# A nanobody against Glomeraceae replication factor A protein 3

The starting design was a 114-residue nanobody that sat against strands and loops of replication factor A protein 3 from Glomeraceae, using its CDRs and part of its framework. All structures and binding outcomes here were predicted by computation, and none was measured.

Target sequence: MNNKTEPSSPRINFSLLSKYRGQTVRCIGRVLNTTKTDATLETCDRGQVTVHLEPDTTLMPFSNVEVVGRVTTELGIKVYVTYDINDDFDFDFYNSLVKLSQNYPNLFS

Starting nanobody: DVQLQESGGGLVQAGGSLRLSCAASGSLLSYKYTGWWRQAPGKEREFVARIKSDGTAVLADSVKGRFTISIDSAENTLALQMNRLKPEDTAVYYCFARNGKQYWGQGTQVTVSS

Here is the predicted structure of the unmutated complex.
């Protein structure tokens, strides 16, 4: 587990992208499509985010994934790392937690 | 690491069928996803199909209704049945297995003549 003194990457949904422009974030979504350099994720609030992939990163279409990356000026995400997420992941519940984290950061830090 | 070996590629006339197989050095069922990607000359690699260890399959729209993916757990092989082949299906087909990290086979050439 990483040292708590380093900045943690906030967990965001589509509507929060502009707030975190230039920052490293965590975003969970369902992969809709991929190219060799990009993918489209459907977020927990039903937005679509373009993610920009490193050459050795492969996302599985129609699977759930967490990406960690930097929000670009065009409101995509330049991905540093990905994690596979369970198929039974509750996106609606997660979206509620994302919203709460914005109002109660001490409970989600 | 798992070693993956494809077989069953070749030349076939449009409308024909081919069955690709992928043998693995370790249990395919230990991987969350197994499946196939393809790459035509001068194009990006393209997702074809994947199957989960529980048998749940997803196929790309371009091959739905023509291709079927399956695992034979007794033989520890992954198969792609390709029916009603079209010239645009011409590509090198790669087997993959994924459980966090993704492993690829060497590829097998499929050529569909008009």
């Amino acid at each position: 587990m990483n040292n708590k003194t380093e900045p943690s990457s906030p967990r965001i949904n589509f509507s929060l992208l502009s707030k975190y422009r230039g920052q490293t974030v965590r975003c969970i979504g369902r992969v809709l499509n991929t190219t060799k350099t990009d993918a489209t994720l459907e977020t927990c609030d039903r937005g679509q985010v373009t993610v920009h992939l490193e050459p050795d990163t492969t996302l599985m279409p129609f699977s759930n994934v967490e990406v960690v990356g930097r929000v670009t000026t065009e409101l995509g995400i330049k991905v540093y790392v990905t994690y596979d997420i369970n198929d039974d992941f509750d996106f609606d519940f997660y979206n509620s937690l994302v919203k709460l984290s914005q109002n109660y950061p001490n409970l989600f830090s | 690491d798992v070693q993956l070996q494809e077989s069953g590629g070749g030349l076939v006339q449009a409308g024909g069928s081919l069955r690709l197989s992928c043998a693995a050095s370790g249990s395919l069922l230990s991987y969350k996803y197994t499946g196939w990607w393809r790459q035509a000359p001068g194009k990006e690699r393209e997702f074809v199909a994947r199957i989960k260890s529980d048998g749940t399959a997803v196929l790309a729209d371009s091959v739905k209704g023509r291709f079927t993916i399956s695992i034979d757990s007794a033989e520890n092989t992954l198969a792609l049945q390709m029916n009603r082949l079209k010239p645009e299906d011409t590509a090198v087909y790669y087997c993959f297995a994924r459980n966090g990290k993704q492993y690829w086979g060497q590829g097998t050439q499929v050529t569909v003549s008009s």

Numbering runs sequentially along each chain, without an antibody scheme. The binder's Tyr33, Arg50 and Phe96 surrounded target Met60, while its Trp37, Phe47 and Val58 covered target Pro61 and Phe62 between them. Binder Lys52 formed a salt bridge with target Asp87. Binder Arg98 formed one with target Asp84 and hydrogen-bonded to the backbone of target Thr58.

A script chose the substitutions, all in the binder, and each round was built on and compared with the running best.

## CDR3 and its neighbours around target Asp84 and Met60

Round 1 paired Lys52→Asn in CDR2 with Arg98→Ala in CDR3, and the design ranked lower. It had no reliable placement on the target, so its contacts could not be read. Removing the positive partners of target Asp87 and Asp84 together may have been the cost.

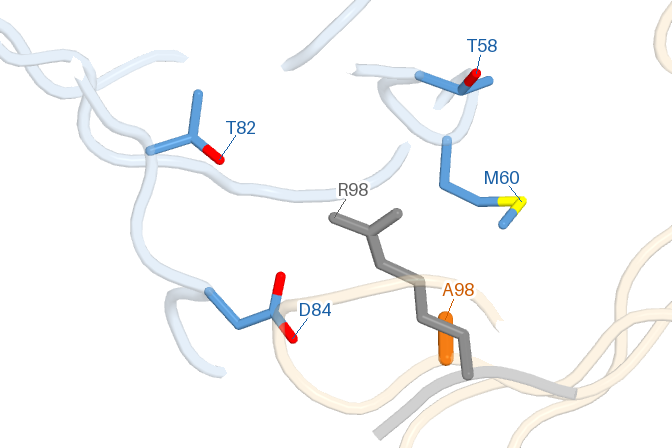
Arg98→Ala near target Thr58, Met60, Thr82 and Asp84, with the old side chain gray, the new one orange and target residues blue. The close-ups each come from a single predicted structure, whose polar contacts are dashed; the text counts only contacts that most of the models share.

Round 2 tried Arg98→Tyr with Gly100→Asn, both in CDR3. Predicted affinity fell. Gly100 had only grazed target Asp84, and tyrosine could not replace arginine's salt bridge to it, though the docking was too uncertain to show new contacts.

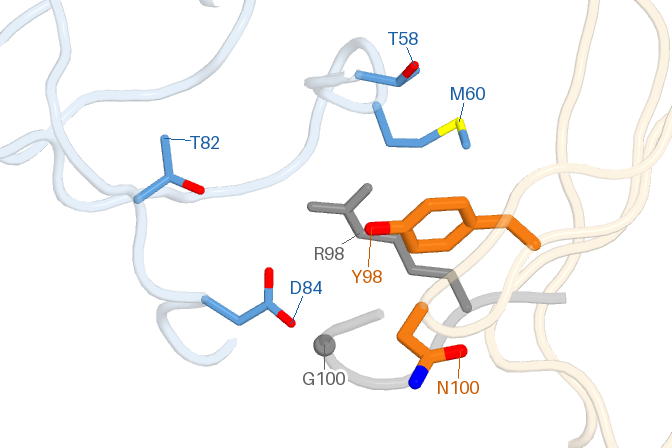
Arg98→Tyr and Gly100→Asn beside target Thr58, Thr82 and Asp84.

In round 3, Arg50→Val in CDR2 and Arg98→Tyr were predicted to destabilize the complex greatly. No dependable binding mode emerged. Besides losing the charge at 98, the binder had shortened a side chain that lay along target Met60.

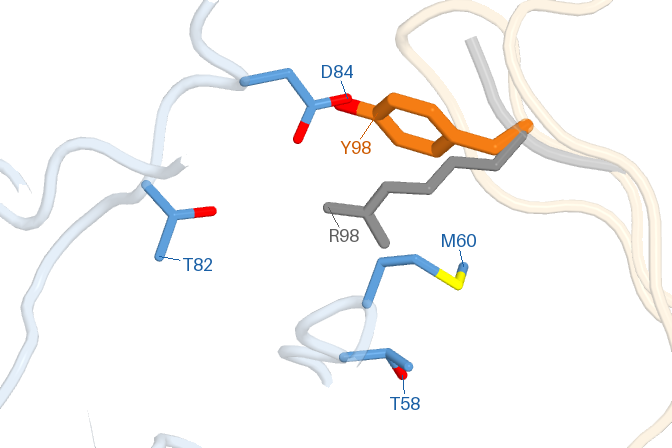
Arg98→Tyr, overlaid on the earlier pose, near target Met60 and Asp84.

Round 4 combined Arg98→Tyr with Gln102→Glu in CDR3 and ranked lower. Gln102 had rested against target Thr58. An added negative charge plausibly suited this acidic surface poorly, but the unsettled model could not confirm that.

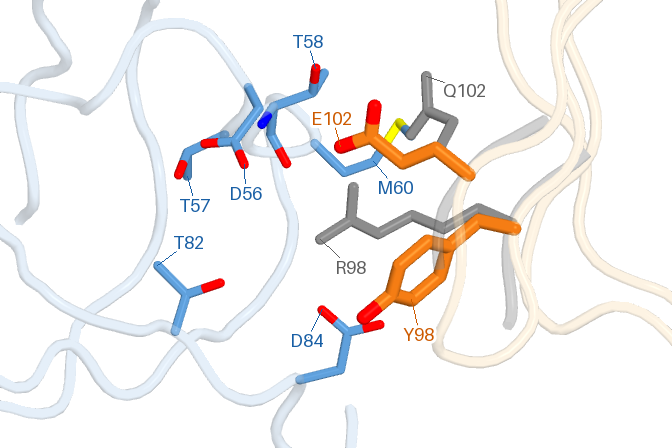
Gln102→Glu and Arg98→Tyr, overlaid on the earlier pose, near target Asp56, Thr58 and Asp84.

With Tyr33→Arg in CDR1 and Arg98→Tyr in round 5, predicted affinity dropped sharply. The binder's position was again unresolved. A ring beside target Met60 was gone, and an arginine at 33 apparently could not stand in for the one at 98.

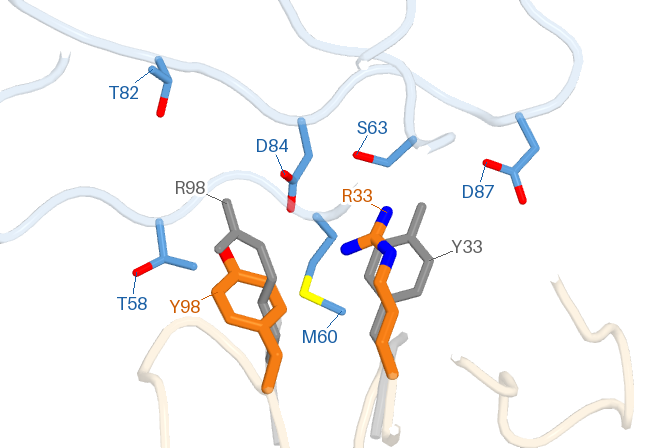
Tyr33→Arg and Arg98→Tyr among target Met60, Asp84 and Asp87.

Round 6 made two CDR3 substitutions, Phe96→Ile and Arg98→Phe, and ranked lower. Aromatic rings often pair well with methionine, so losing Phe96 against target Met60 may have compounded the lost salt bridge. The variant gave no trustworthy geometry to check.

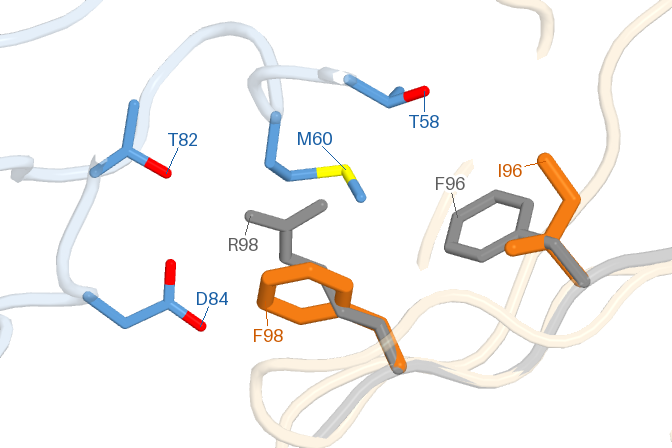
Phe96→Ile and Arg98→Phe, overlaid on the earlier pose, beside target Met60 and Asp84.

Round 7 brought Arg50→Thr and Arg98→Lys, which were predicted to destabilize the complex. Its arrangement remained uncertain. Lysine preserved the charge facing target Asp84, so suspicion fell partly on the short threonine replacing Arg50 beside target Met60. The starting design remained the running best.

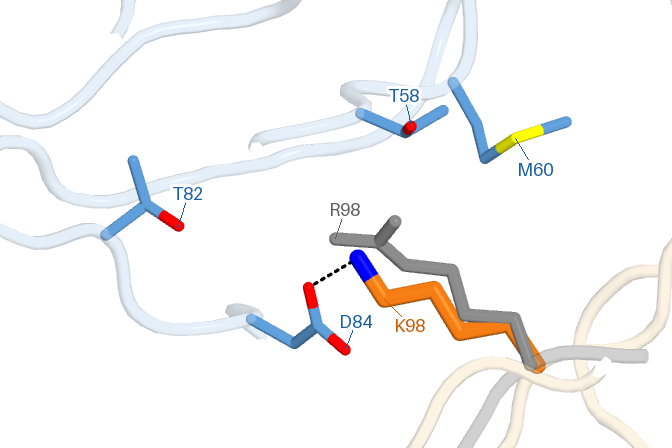
Arg98→Lys near target Thr58, Thr82 and Asp84.

## CDR1 and CDR2 along target Met60 and Phe62

Round 8 paired Tyr33→Asn in CDR1 with Val58→Thr in CDR2, and predicted affinity rose greatly. Asn33 kept the contact with target Met60 and added a hydrogen bond to target Asp84, suggesting that a small amide suited this border between nonpolar and acidic surface. Binder Thr58 lay against target Phe62, as valine had.

Elsewhere, binder Lys32, Trp37 and Arg50 reached target Asp84, Met60 and Ser63 respectively, while binder Glu44 and Arg98 lost hydrogen bonds to the target backbone. Neither substitution was tested alone, and both were carried forward.

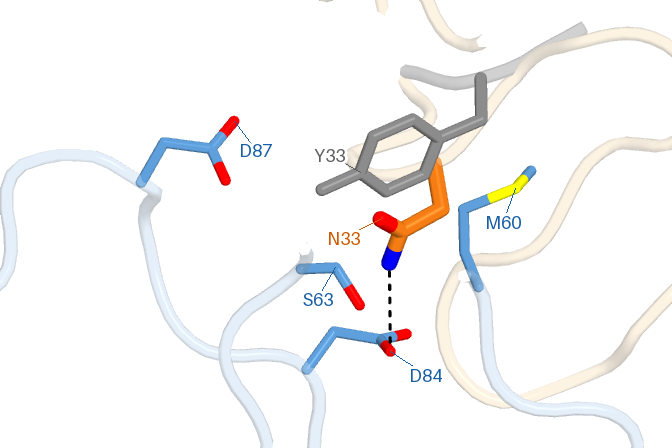
Tyr33→Asn among target Met60, Ser63, Asp84 and Asp87.

Round 9 tried Asn33→Tyr with Arg98→Tyr and ranked far lower. No convincing complex was modelled. Both outgoing residues had bonded to target Asp84, and Arg98 now also hydrogen-bonded to target Thr82, so the pair probably dismantled a shared polar network.

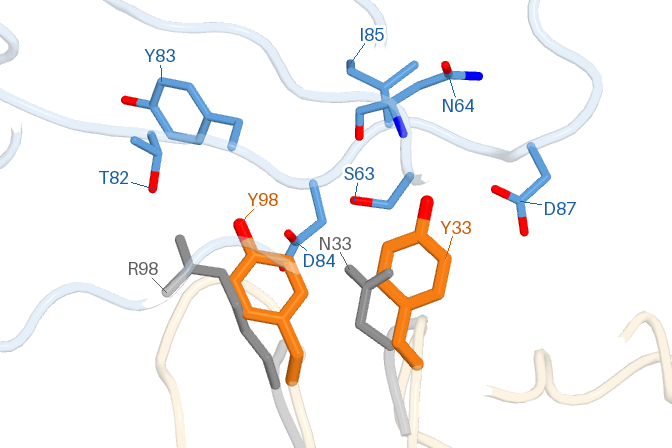
Asn33→Tyr and Arg98→Tyr, overlaid on the earlier pose, near target Thr82 and Asp84.

In round 10, Arg50→Val and Arg98→Leu sent predicted affinity steeply down. In the running best, Arg50 formed a salt bridge with target Asp87, as Arg98 did with Asp84. Nonpolar replacements could offer neither, which may explain why the binder found no clear seat.

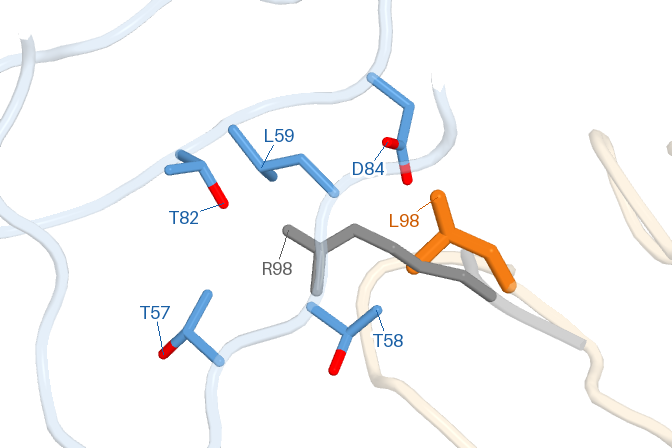
Arg98→Leu, overlaid on the earlier pose, near target Thr58, Thr82 and Asp84.

Round 11 combined Asn33→His with Arg98→Tyr, and the complex was predicted to be much less stable. Histidine can donate a hydrogen bond as Asn33 did to target Asp84, but it evidently did not offset the missing arginine. The docking was too doubtful to say more.

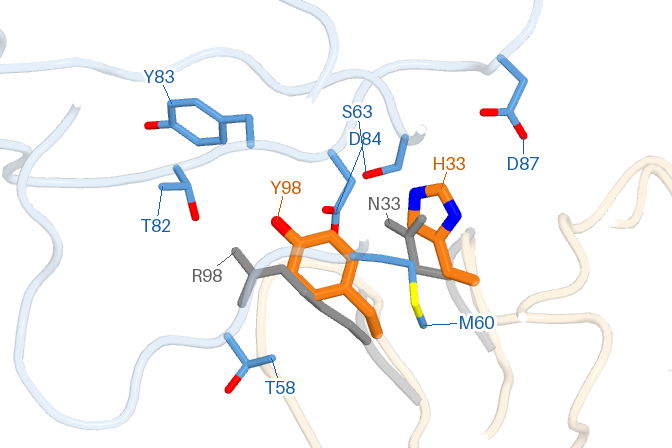
Asn33→His and Arg98→Tyr, overlaid on the earlier pose, near target Met60 and Asp84.

## The surface from target Met60 to Asp87

Round 12 changed CDR2 with Lys52→Gly and Asp54→Asn, and it ranked higher. Gly52 gave up the salt bridge and only brushed target Asp87, but Asn54 settled against that residue, whereas Asp54 had made no consistent contact. Binder Lys32 also gained contact with target Ile85, and binder Arg50 with target Phe62.

Removing a negative charge near the acidic loop may have helped, and Arg50 still supplied a partner for target Asp87. Both substitutions joined the running best.

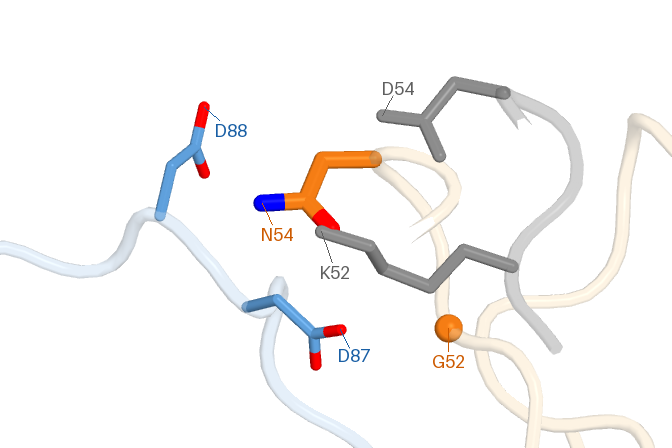
Lys52→Gly and Asp54→Asn beside target Asp87 and Asp88.

Round 13 introduced Phe96→Trp and Arg98→Leu, and predicted affinity fell heavily. The model could not place this binder with confidence. Tryptophan may have crowded the spot Phe96 filled against target Thr58 and Met60, but losing the charge facing target Asp84 could have been enough.

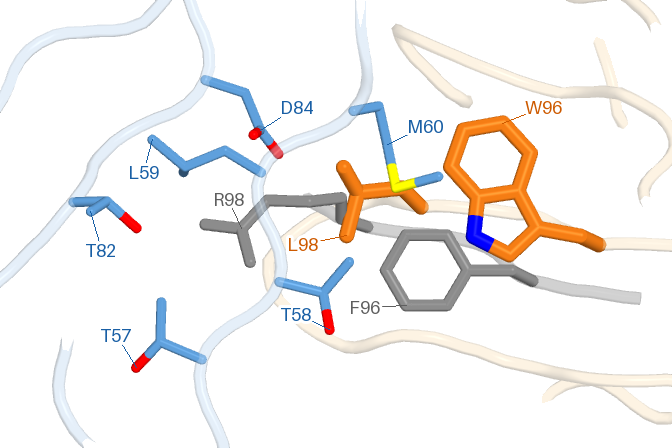
Phe96→Trp and Arg98→Leu near target Thr58, Met60 and Asp84.

Round 14 paired Arg50→Lys with Leu59→Trp in CDR2 and ranked lower. Lys50 kept the salt bridge to target Asp87 and the contacts with target Met60, Phe62 and Ser63, but lost arginine's hydrogen bond to the Phe62 backbone. Trp59 only skimmed target Phe62, from a position with no regular contact before, and binder Asn33 lost its bond to target Asp84. Charge alone may therefore not be enough at 50.

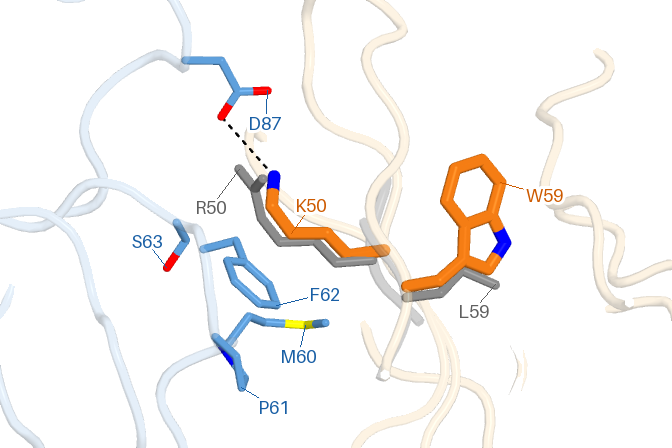
Arg50→Lys and Leu59→Trp near target Met60, Phe62, Ser63 and Asp87.

## The target strand from Thr82 to Asp84

In round 15, Thr34→Ile in CDR1 and Gly100→Asn in CDR3 were predicted to stabilize the complex. Gly100 had by then been hydrogen-bonding to target Asp84 through its backbone. Asn100 kept that bond, added one to the Asp84 backbone and leaned against target Tyr83.

Ile34 stayed at the fringe of target Met60, like the threonine before it, and binder Arg50 lost its packing against target Phe62. The contacts pointed to Asn100, without isolating it, and suggested that the tyrosine at 98 had been the trouble in round 2. Both substitutions were kept.

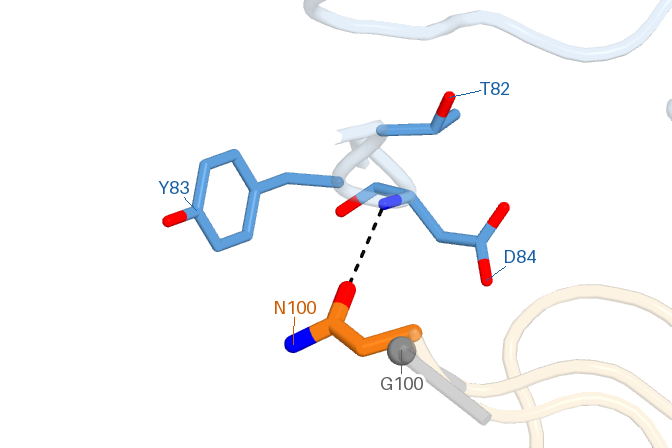
Gly100→Asn beside target Thr82, Tyr83 and Asp84.

Round 16 tried Asn100→Phe and Gln102→Asn, which ranked far lower. Phe100 lost the contacts with target Tyr83 and Asp84 and merely grazed target Thr82. Gln102 had hydrogen-bonded to the backbones of target Asp56 and Thr58, while the shorter Asn102 bonded only to Asp56 and rested against Thr58. Binder Arg98 and Asn99 also lost hydrogen bonds, suggesting that CDR3 had loosened as a whole.

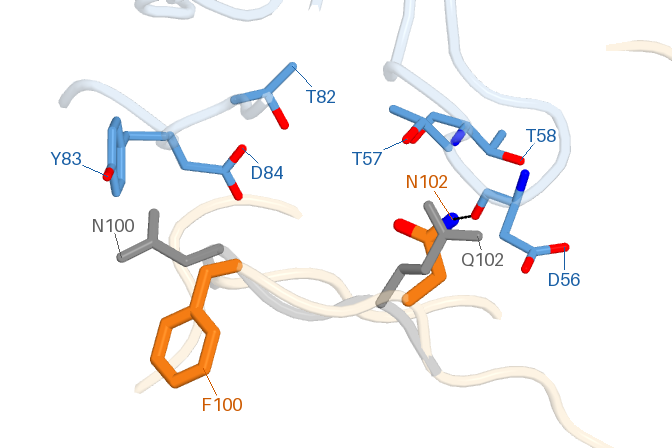
Asn100→Phe and Gln102→Asn near target Asp56, Thr58, Thr82 and Asp84.

With Asn54→Tyr and Arg98→Lys in round 17, predicted affinity was about unchanged. Tyr54 traded contact with target Asp87 for packing and a hydrogen bond at target Asp88. Lys98 kept the salt bridge to target Asp84 but not the bond to the target Thr58 backbone, and binder Asn99 lost its bond to Asp84. Charge seemed the main need at 98, although Tyr54 may have masked a cost. Neither substitution was carried forward.

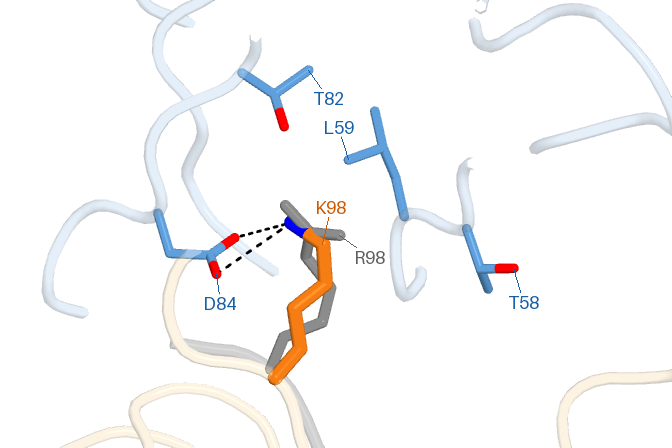
Arg98→Lys among target Thr58, Leu59, Thr82 and Asp84.

Round 18 combined Arg98→Tyr with Asn100→Gly and was predicted to destabilize the complex severely. Tyr98 still lay against target Asp84, but without the salt bridge or the bond to target Thr58, and Gly100 made no lasting contact. Binder Asn99 let go of Asp84, and binder Lys32 of target Ile85 and Asn86. New contacts between binder Gln102 and target Thr58 apparently could not compensate.

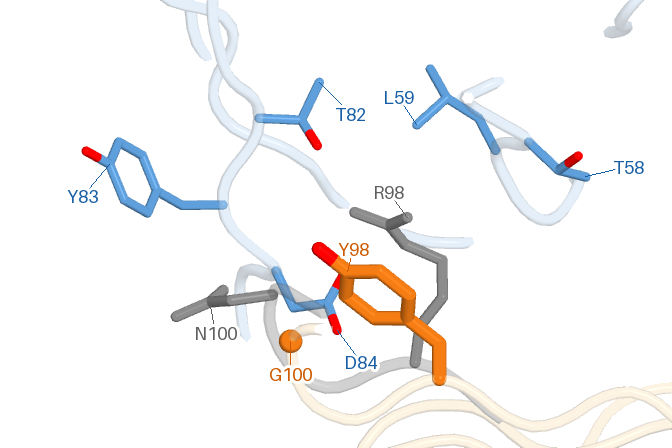
Arg98→Tyr and Asn100→Gly near target Thr58, Tyr83 and Asp84.

Round 19 paired the binder's Thr58→Val with Arg98→Trp and ranked far lower. Val58 met target Phe62 just as threonine had. Trp98 covered target Asp84 without pairing with its charge, the likelier cause of the drop. Although binder Arg50 and Gln102 gained hydrogen bonds, binder Lys32 slipped from target Ile85 and Asn86, and binder Trp37 from target Met60.

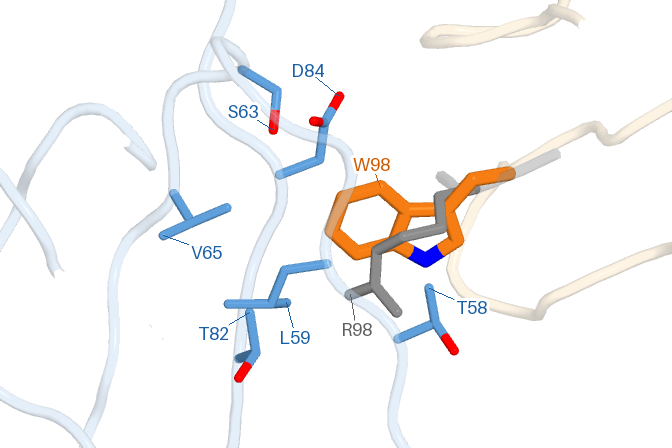
Arg98→Trp near target Thr58, Leu59, Thr82 and Asp84.

## The whole interface

The best design overall came from round 15. It carried Tyr33→Asn, Thr34→Ile, Lys52→Gly, Asp54→Asn, Val58→Thr and Gly100→Asn, ranked far higher than the start, and had a confidently predicted interface.

Final nanobody: DVQLQESGGGLVQAGGSLRLSCAASGSLLSYKNIGWWRQAPGKEREFVARIGSNGTATLADSVKGRFTISIDSAENTLALQMNRLKPEDTAVYYCFARNNKQYWGQGTQVTVSS

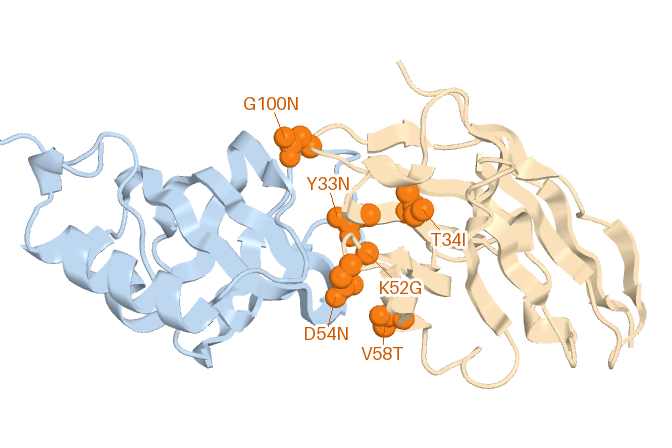
The final complex, with the target pale blue, the binder pale orange and side chains that differ from the start as orange spheres.

The predictions favored a binder that covers the nonpolar patch at target Met60, Pro61 and Phe62 with aromatic side chains, here Trp37, Phe47 and Phe96, and meets the neighbouring aspartates with positive charges and amides.

Target Asp84 was the polar centre. It was best served by a positive residue at binder position 98, with Asn33 and Asn100 adding hydrogen bonds. Every variant with an uncharged residue at 98 ranked lower, though each also carried another substitution. Target Asp87 was best met by binder Arg50, which also reached target Met60 and the Phe62 backbone, alongside a small residue at 52 and a neutral polar one at 54. At binder position 102, glutamine had the length to bond with the target backbone at both Asp56 and Thr58.

The predictions argued against trading the charges at binder positions 50 and 98 for hydrophobic bulk and, more tentatively, against large rings at 33 or 100 and acidic side chains facing this already acidic surface.